Fitting a nanobody to an SRPBCC domain-containing protein

How can a binder cover greasy side chains and also accommodate the positive charges beside them? That is the problem at this site on an SRPBCC domain-containing protein from Erythrobacteraceae, where leucine-rich helical surface meets loops bearing aromatic and basic residues.

The target sequence is: MSHTIRTQIEIDAPKERIWDILVDLDRYHEWNPFITDARGRIAPGATFEVRPRTDSGKRHVFVPQVTDYREHREFTWTGAFYFRWIALGDHTFRLTELENGRVRVDHDERIYGFAAPLLYLLTKEQIMTGFEAMNAALKTRAETIDGSAPQ

The starting nanobody is: QVQLQESGGGLVQAGSSLRLACAATGSISSMVLIGWYRQAPGKQRGMVAIITRDGKIKYADSVKGRFTISRDNAKNTVYLQMNSLKPEDTATYYCHAWLIDRTPGGYDFDYYWGQGTQVTVSS

Co-folded model of the target and the binder:
Amino acid sequence: MSHTIRTQIEIDAPKERIWDILVDLDRYHEWNPFITDARGRIAPGATFEVRPRTDSGKRHVFVPQVTDYREHREFTWTGAFYFRWIALGDHTFRLTELENGRVRVDHDERIYGFAAPLLYLLTKEQIMTGFEAMNAALKTRAETIDGSAPQ
Amino acid sequence: QVQLQESGGGLVQAGSSLRLACAATGSISSMVLIGWYRQAPGKQRGMVAIITRDGKIKYADSVKGRFTISRDNAKNTVYLQMNSLKPEDTATYYCHAWLIDRTPGGYDFDYYWGQGTQVTVSS
């Protein structure tokens, strides 16, 4: 049994546009209220940096690696909750085209390893809240063209 | 803000015992984990022993069976009992704590280090 946080949102935009927003980590600071400072691009096997939301001097730069990549369908990055031997997180985005022309985005985090039960208990509410905020912001950006309102 | 203060280091002969203590100014019962790391000259800092909030313990392979970590929440202190010391145990020993940052909208962690206490084991 893994400790998994699951969220989802339906977005009225082509999956390719949603994908392009998700993979461009360099622009996350423009829209993403949860992951506010990331660098790089999601690509097979890529590593990238995620800097802490606040600058207290006590925080750690997070360096996950893309461990699954299926273009316009799904990607996962895997990162350590500090040291790899403590716990790992698999952070997944999955896009599913719906019959109504919208796209469902599944946005999940699987926590596993030595300290996973404790970390899940301590972080699940904050992660859930952050994922829901990120999902809403992704929807707004994906449905907005050149800053214009959707149809 | 958490402060960590180590004590109990010193110069001892091989085969001796020492007990390190780490006194904290924040509640250790709220920490995700707390424990001990060490750094010898020219080497990277490495984990020695940690204890999680829910009581799980992990040791480095090189110290298993010789070192014991414990905590006393009432005294807000974590101990490292070091038995059968070897010259290879010579290092600066650091207390380390990991707390959850409860800043709204985030789930980052705060990491704290003590100043270190020197342990020197002569042959």

All structures here are computed, and each verdict on binding is a prediction drawn from a modelled interface, with nothing measured. Residues are numbered sequentially along each chain, without an antibody numbering scheme. Each step makes replacements in the parent, the best nanobody so far, and is compared with it. CDR1, CDR2 and CDR3 are the nanobody's binding loops.

1. What happens with valine in place of Asp101 and proline in place of Arg102, both in CDR3? Predicted binding is essentially unchanged, and the parent stays. Valine gives up a salt bridge to target Arg59, and proline loses a hydrogen bond to the backbone of target Leu122. Either these links matter little, or shifts elsewhere compensate, such as a new hydrogen bond from framework Tyr37 to target Tyr82.

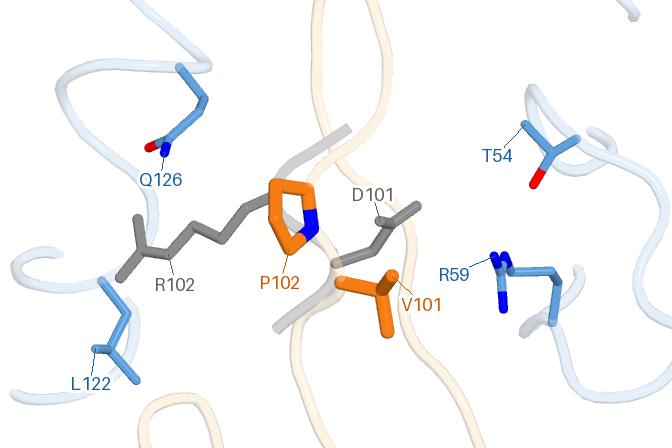
Valine in place of Asp101 and proline in place of Arg102 near target Arg59 and Leu122, with old side chains gray, new ones orange and target residues blue. Dashes in these pictures mark polar contacts in a single prediction; only those that persist from model to model count as bonds in the text.

2. How does the nanobody fare with leucine in place of Thr52 in CDR2 and tyrosine in place of Gly105 in CDR3? Predicted binding is improved, and this design becomes the parent. Threonine packs against target Phe114, while leucine also reaches Ala115. Tyrosine, like the glycine, only grazes the target, though now near Gln126, Thr129 and Gly130. Extra nonpolar coverage plausibly helps, but neither replacement can be credited alone.

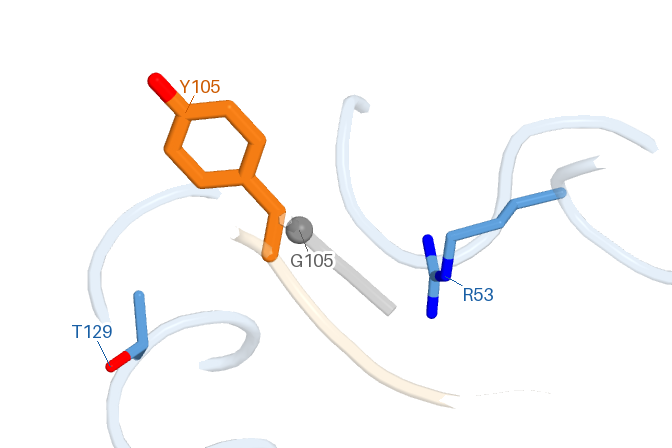
Tyrosine in place of Gly105, with target Arg53 and Thr129.

3. What follows from isoleucine in place of Lys56 in CDR2 and glutamate in place of Tyr112 in CDR3? Predicted binding is reduced, so both are dropped. Isoleucine still rests on target Phe114 but cannot donate lysine's hydrogen bond to that residue's backbone. Position 112 has no stable contact before or after, which makes the missing bond the more visible suspect.

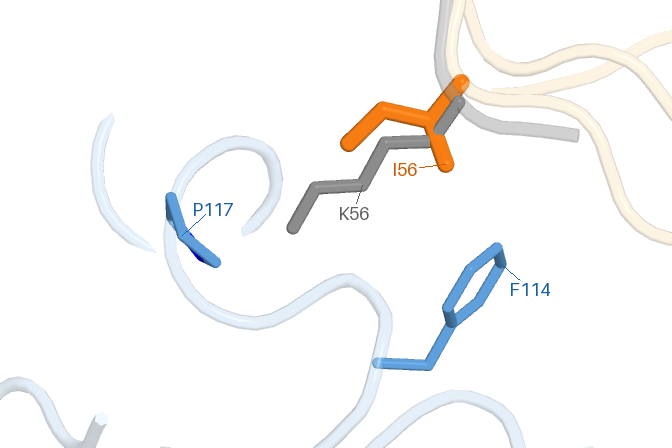
Isoleucine in place of Lys56, with target Phe114 and Pro117.

4. What if CDR3 takes lysine in place of Arg102, arginine in place of Tyr105 and glutamate in place of Tyr111? The parent is kept, because predicted binding is reduced. Lys102 stays against target Gln126 but loses the bond to Leu122, a loss tolerated in step 1. Glu111 hydrogen-bonds to target Tyr82 but lacks tyrosine's packing on His60. Arg105 brings positive charge close to target Arg53, and repulsion there may contribute.

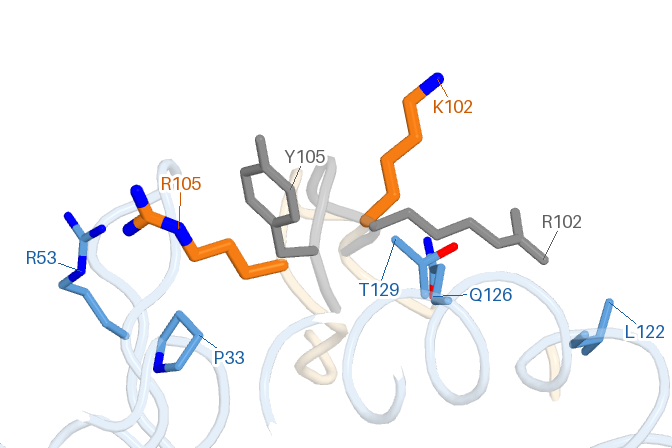
Arginine in place of Tyr105 and lysine in place of Arg102, with target Arg53, Leu122 and Gln126.

5. What comes of isoleucine in place of Lys58 in CDR2, with leucine in place of Trp98 and tyrosine in place of Arg102 in CDR3? Predicted binding is greatly reduced, and the variant is discarded. In the parent, nanobody Lys58 lies against target Trp85 and Phe114, Trp98 against Phe81, Tyr82, Ile86 and Leu119, and Arg102 against Gln126. The variant cannot be placed reliably on the target, so its contacts cannot show which replacement is responsible.

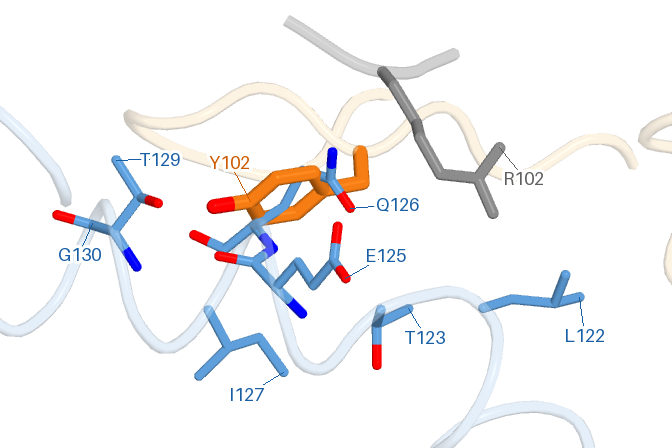
Tyrosine in place of Arg102, overlaid on the parent's pose near target Leu122 and Gln126.

6. How do lysine in place of Leu33 in CDR1 and proline in place of Tyr112 in CDR3 affect the design? Predicted binding is sharply reduced, and neither is retained. The model finds no dependable binding arrangement, although Leu33 only brushes target Ile86 in the parent and Tyr112 has no lasting contact. A charge in greasy surroundings or a proline distorting the base of CDR3 could be the cause, but the contacts do not say.

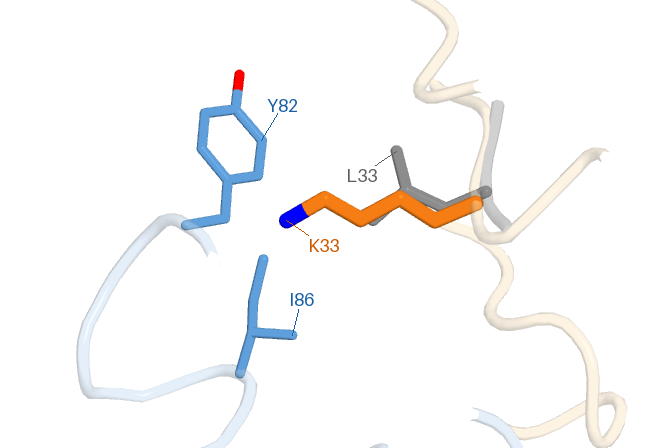
Lysine in place of Leu33, overlaid on the parent's pose near target Tyr82 and Ile86.

7. What is the effect of lysine in place of Asp108, proline in place of Phe109 and arginine in place of Tyr112, all in CDR3? Predicted binding is greatly reduced, leaving the parent as it is. The parent's Asp108 sits lightly against target Pro52, Arg53 and Thr54, and Phe109 packs on target Phe81. The variant's placement is uncertain, but it adds positive charge facing a basic loop and removes both a ring and a backbone hydrogen-bond donor, any of which might hurt.

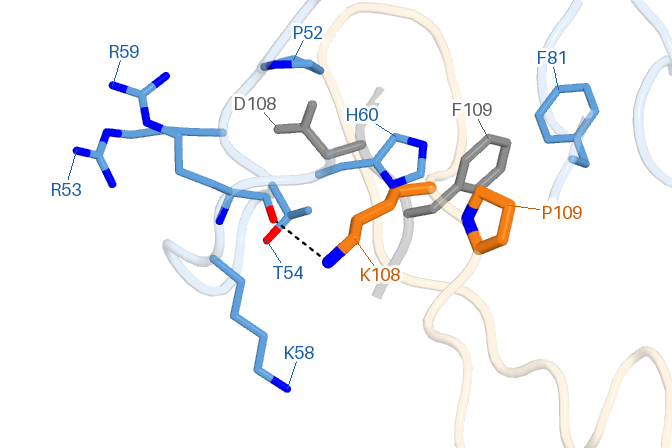
Lysine in place of Asp108 and proline in place of Phe109, with target Arg53, Arg59 and Phe81.

8. Where does CDR3 stand with tryptophan in place of Arg102, serine in place of Thr103 and tryptophan in place of Tyr105? Predicted binding is about unchanged, so the parent remains. Trp102 trades the hydrogen bond to target Leu122 for packing along Leu122 and Thr123, and still touches Gln126. The Ser103 backbone bonds to target Gln126, and Trp105 settles on Thr129 and Ala133. This helical surface seems to have room for large rings without rewarding them.

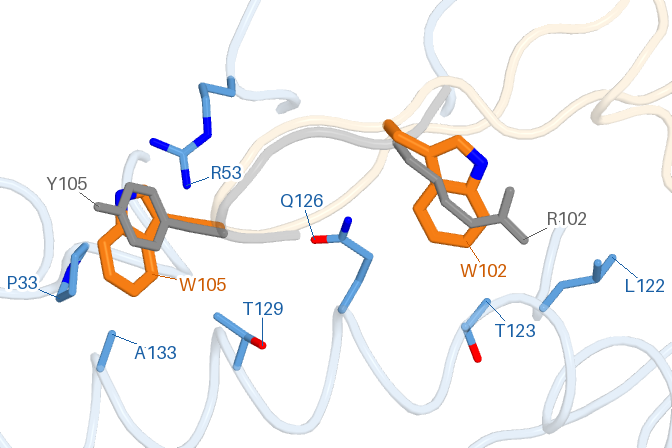
Tryptophan in place of both Tyr105 and Arg102, with target Leu122, Gln126, Thr129 and Ala133.

9. What results from asparagine in place of Lys56 in CDR2, with valine in place of Ile100 and serine in place of Asp110 in CDR3? Predicted binding is reduced, and the variant is set aside. Asparagine is polar but probably too short to reach the backbone of target Phe114, and the bond disappears, as in step 3. The smaller Val100 loses packing on target Leu122, while Ser110 loses only a faint touch on target Ser56. The losses at 56 and 100 may both count.

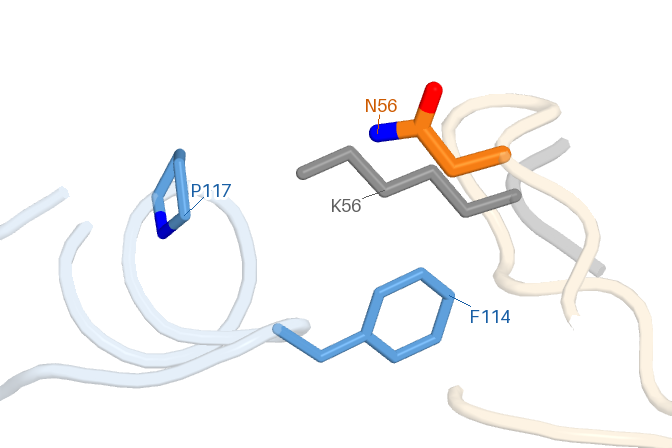
Asparagine in place of Lys56, with target Phe114 and Pro117.

10. What happens when CDR3 has leucine in place of Trp98 and glutamate in place of Asp110? Predicted binding is improved, giving a new parent. Of tryptophan's partners on the target, leucine keeps only Tyr82. The longer glutamate forms a salt bridge with target Arg59, and nanobody Asp101 now pairs with that arginine too. Better charge pairing, or a loop freed of bulk, may explain the gain. Leu98 alone is evidently not enough to account for step 5.

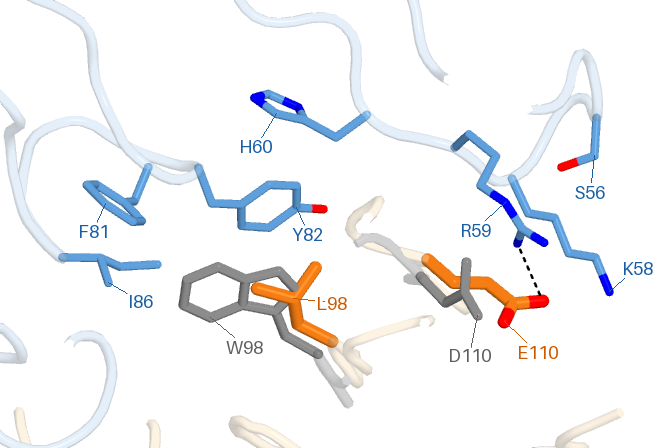
Leucine in place of Trp98 and glutamate in place of Asp110, with target Arg59, Phe81 and Tyr82.

11. What about histidine in place of Leu33 in CDR1, with phenylalanine in place of Leu98 and histidine in place of Tyr111 in CDR3? Predicted binding is severely reduced, and the parent stands. There, Leu33 packs on target Ile86, Leu98 on Tyr82, and Tyr111 along target Lys58, Arg59 and His60, with hydrogen bonds to that loop's backbone. No trustworthy complex emerges for the variant. Positions 33 and 111 each feature in an earlier setback, which casts suspicion on both without isolating either.

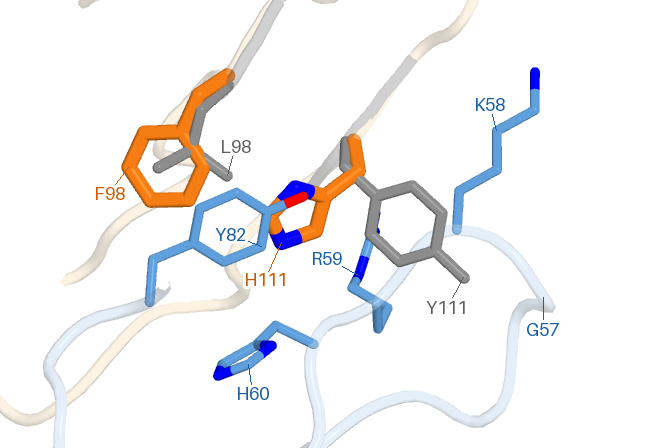
Histidine in place of Tyr111 and phenylalanine in place of Leu98, overlaid on the parent's pose near target Lys58, His60 and Tyr82.

12. How does CDR3 respond to arginine in place of Asp101 and leucine in place of Phe109? Predicted binding is practically unchanged, and neither is adopted. Arg101 turns a salt bridge with target Arg59 into a meeting of like charges. Leu109 keeps the backbone bond to target His60 and the packing on Phe81, exchanging Leu119 for His60, Phe62 and Tyr82. Together with step 1, this suggests that the acid at 101 is dispensable.

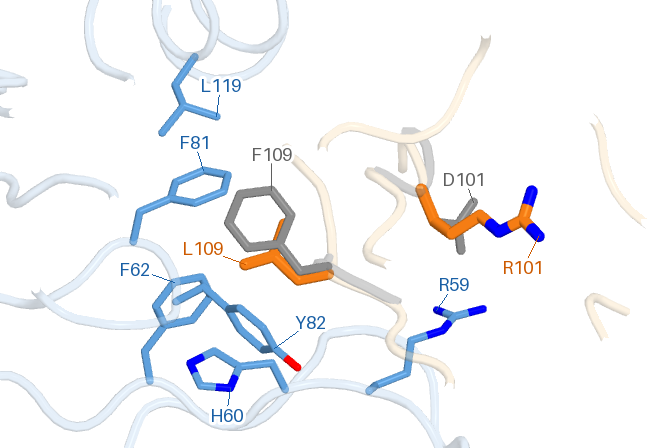
Leucine in place of Phe109 and arginine in place of Asp101, with target Arg59, His60 and Phe81.

13. What do leucine in place of Ile57 in CDR2 and histidine in place of Tyr112 in CDR3 do? They leave predicted binding essentially unchanged, and the parent is retained. Either side chain at 57 just skims target Phe114. Histidine loosens tyrosine's contact with target Lys58, and nanobody Asp108 loses its salt bridge to target Arg59. These changes appear peripheral, or are offset in ways the contacts do not reveal.

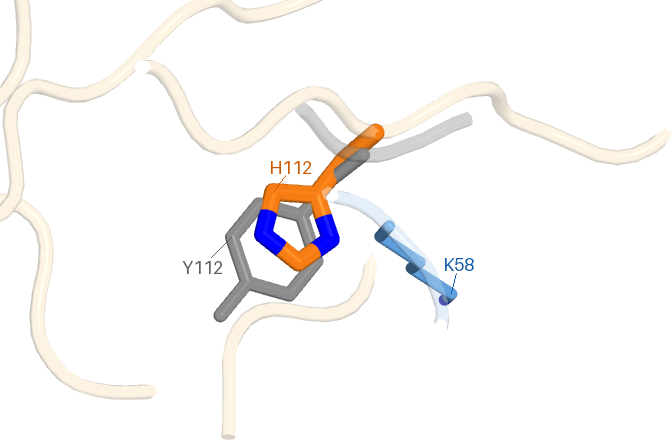
Histidine in place of Tyr112, with target Lys58.

14. What follows from threonine in place of Ile50 and serine in place of Asp54 in CDR2, with leucine in place of Thr103 in CDR3? Predicted binding is improved, and all are carried into the new parent. Thr50 preserves contact with target Trp85. Ser54 eases away from target Leu118, removing a charge beside that greasy residue. Leu103 extends threonine's packing on target Arg53 to Thr54, while Tyr105 gains a backbone bond to the same arginine and packing on Gly130. Any of these could contribute.

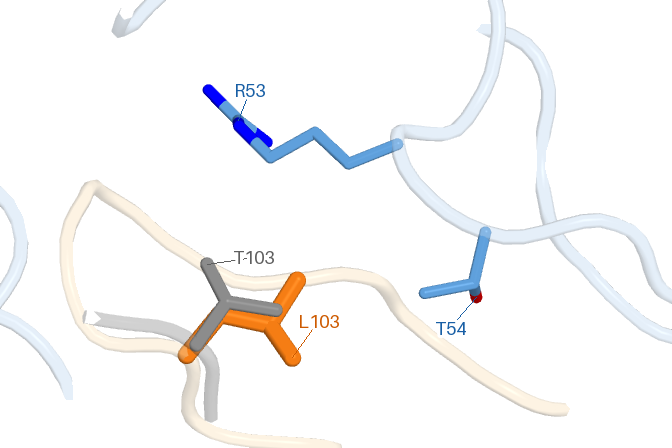
Leucine in place of Thr103, with target Arg53 and Thr54.

15. What if CDR2 carries phenylalanine in place of Leu52 and threonine in place of Arg53? Predicted binding is roughly unchanged, so the parent holds. Phenylalanine adds target Trp85 and Ile86 to leucine's partners, Phe114, Ala115 and Leu118. Threonine, like arginine, rests on target Leu118. Meanwhile CDR3 loses packing on target Thr54 and Gly130, which may cancel any benefit from the ring.

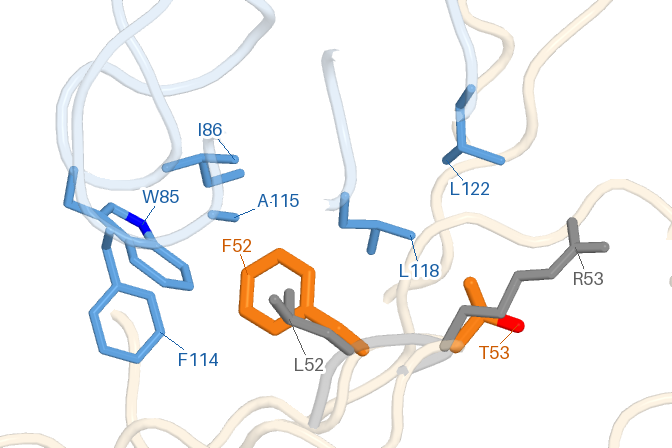
Phenylalanine in place of Leu52 and threonine in place of Arg53, with target Trp85, Phe114 and Leu118.

16. How does the design fare with leucine in place of Arg53 in CDR2 and valine in place of Gly106 in CDR3? Predicted binding is greatly reduced, and both are rejected. Leucine keeps contact with target Leu118 and adds Leu122. Valine packs on target Thr123 and Ile127 but loses glycine's backbone bond to Gln126. Tyr105 also shifts off target Pro33, and Arg102 loses its bond to Leu122. Since position 53 accepts threonine, the likelier cause is a branched side chain forcing CDR3 out of shape.

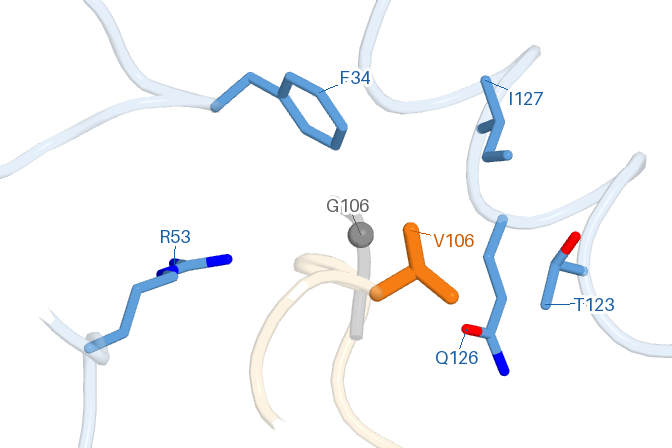
Valine in place of Gly106, with target Thr123, Gln126 and Ile127.

17. What comes of threonine in place of Leu103 and phenylalanine in place of Tyr105 in CDR3? Predicted binding is nearly unchanged, and the parent is kept. Threonine gives up leucine's snug contact with target Arg53 and Thr54. Phenylalanine still covers target Pro33, Thr129 and Ala133, without the Gly130 contact or the backbone bond to Arg53. The tyrosine hydroxyl thus seems optional, and Leu103 may not be the main source of the gain in step 14.

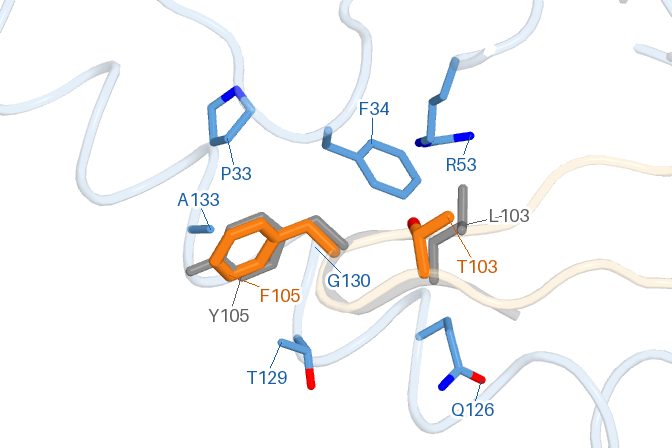
Phenylalanine in place of Tyr105 and threonine in place of Leu103, with target Pro33, Arg53, Thr129 and Ala133.

The best design comes from step 14 and carries Thr50, Leu52, Ser54, Leu98, Leu103, Tyr105 and Glu110. Its predicted binding is greatly improved over the start, and its interface is modelled with confidence.

Its sequence is: QVQLQESGGGLVQAGSSLRLACAATGSISSMVLIGWYRQAPGKQRGMVATILRSGKIKYADSVKGRFTISRDNAKNTVYLQMNSLKPEDTATYYCHALLIDRLPYGYDFEYYWGQGTQVTVSS

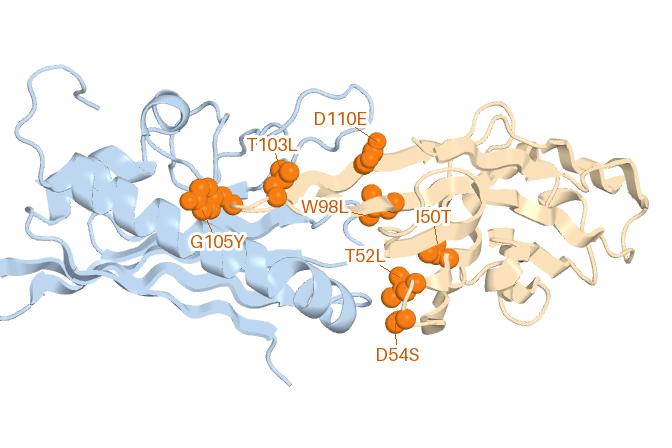
The final complex, with the target pale blue, the nanobody pale orange and side chains that differ from the start as orange spheres.

What does this target want from a binder? On its greasy surface, the predictions favor leucine or phenylalanine at nanobody position 52 against target Phe114, Ala115 and Leu118, with Leu33 on target Ile86 and Ile100 on Leu122. They favor Lys56, long enough to bond to the target Phe114 backbone. Leucine suffices at 98 beside target Tyr82, which nanobody His96 hydrogen-bonds, while framework Tyr37 and Met47 cover target Phe83 and Trp85.

Along CDR3, they favor an aromatic ring at 105 over target Thr129 and Ala133, glycine at 106 beside Gln126, and a nonpolar residue at 109 on Phe81. Facing the target's basic loop, they favor Asp108, which pairs with Arg53 and Arg59 there, and Tyr111, which binds alongside through its backbone. Positions 101 and 102 appear forgiving.

The replacements to avoid are polar or charged residues at 33, shorter side chains at 56, positive charge at 105 or 108, branching at 106, and proline at 109 or 112. Each appears only alongside other changes, so these cautions remain inferences from the predictions.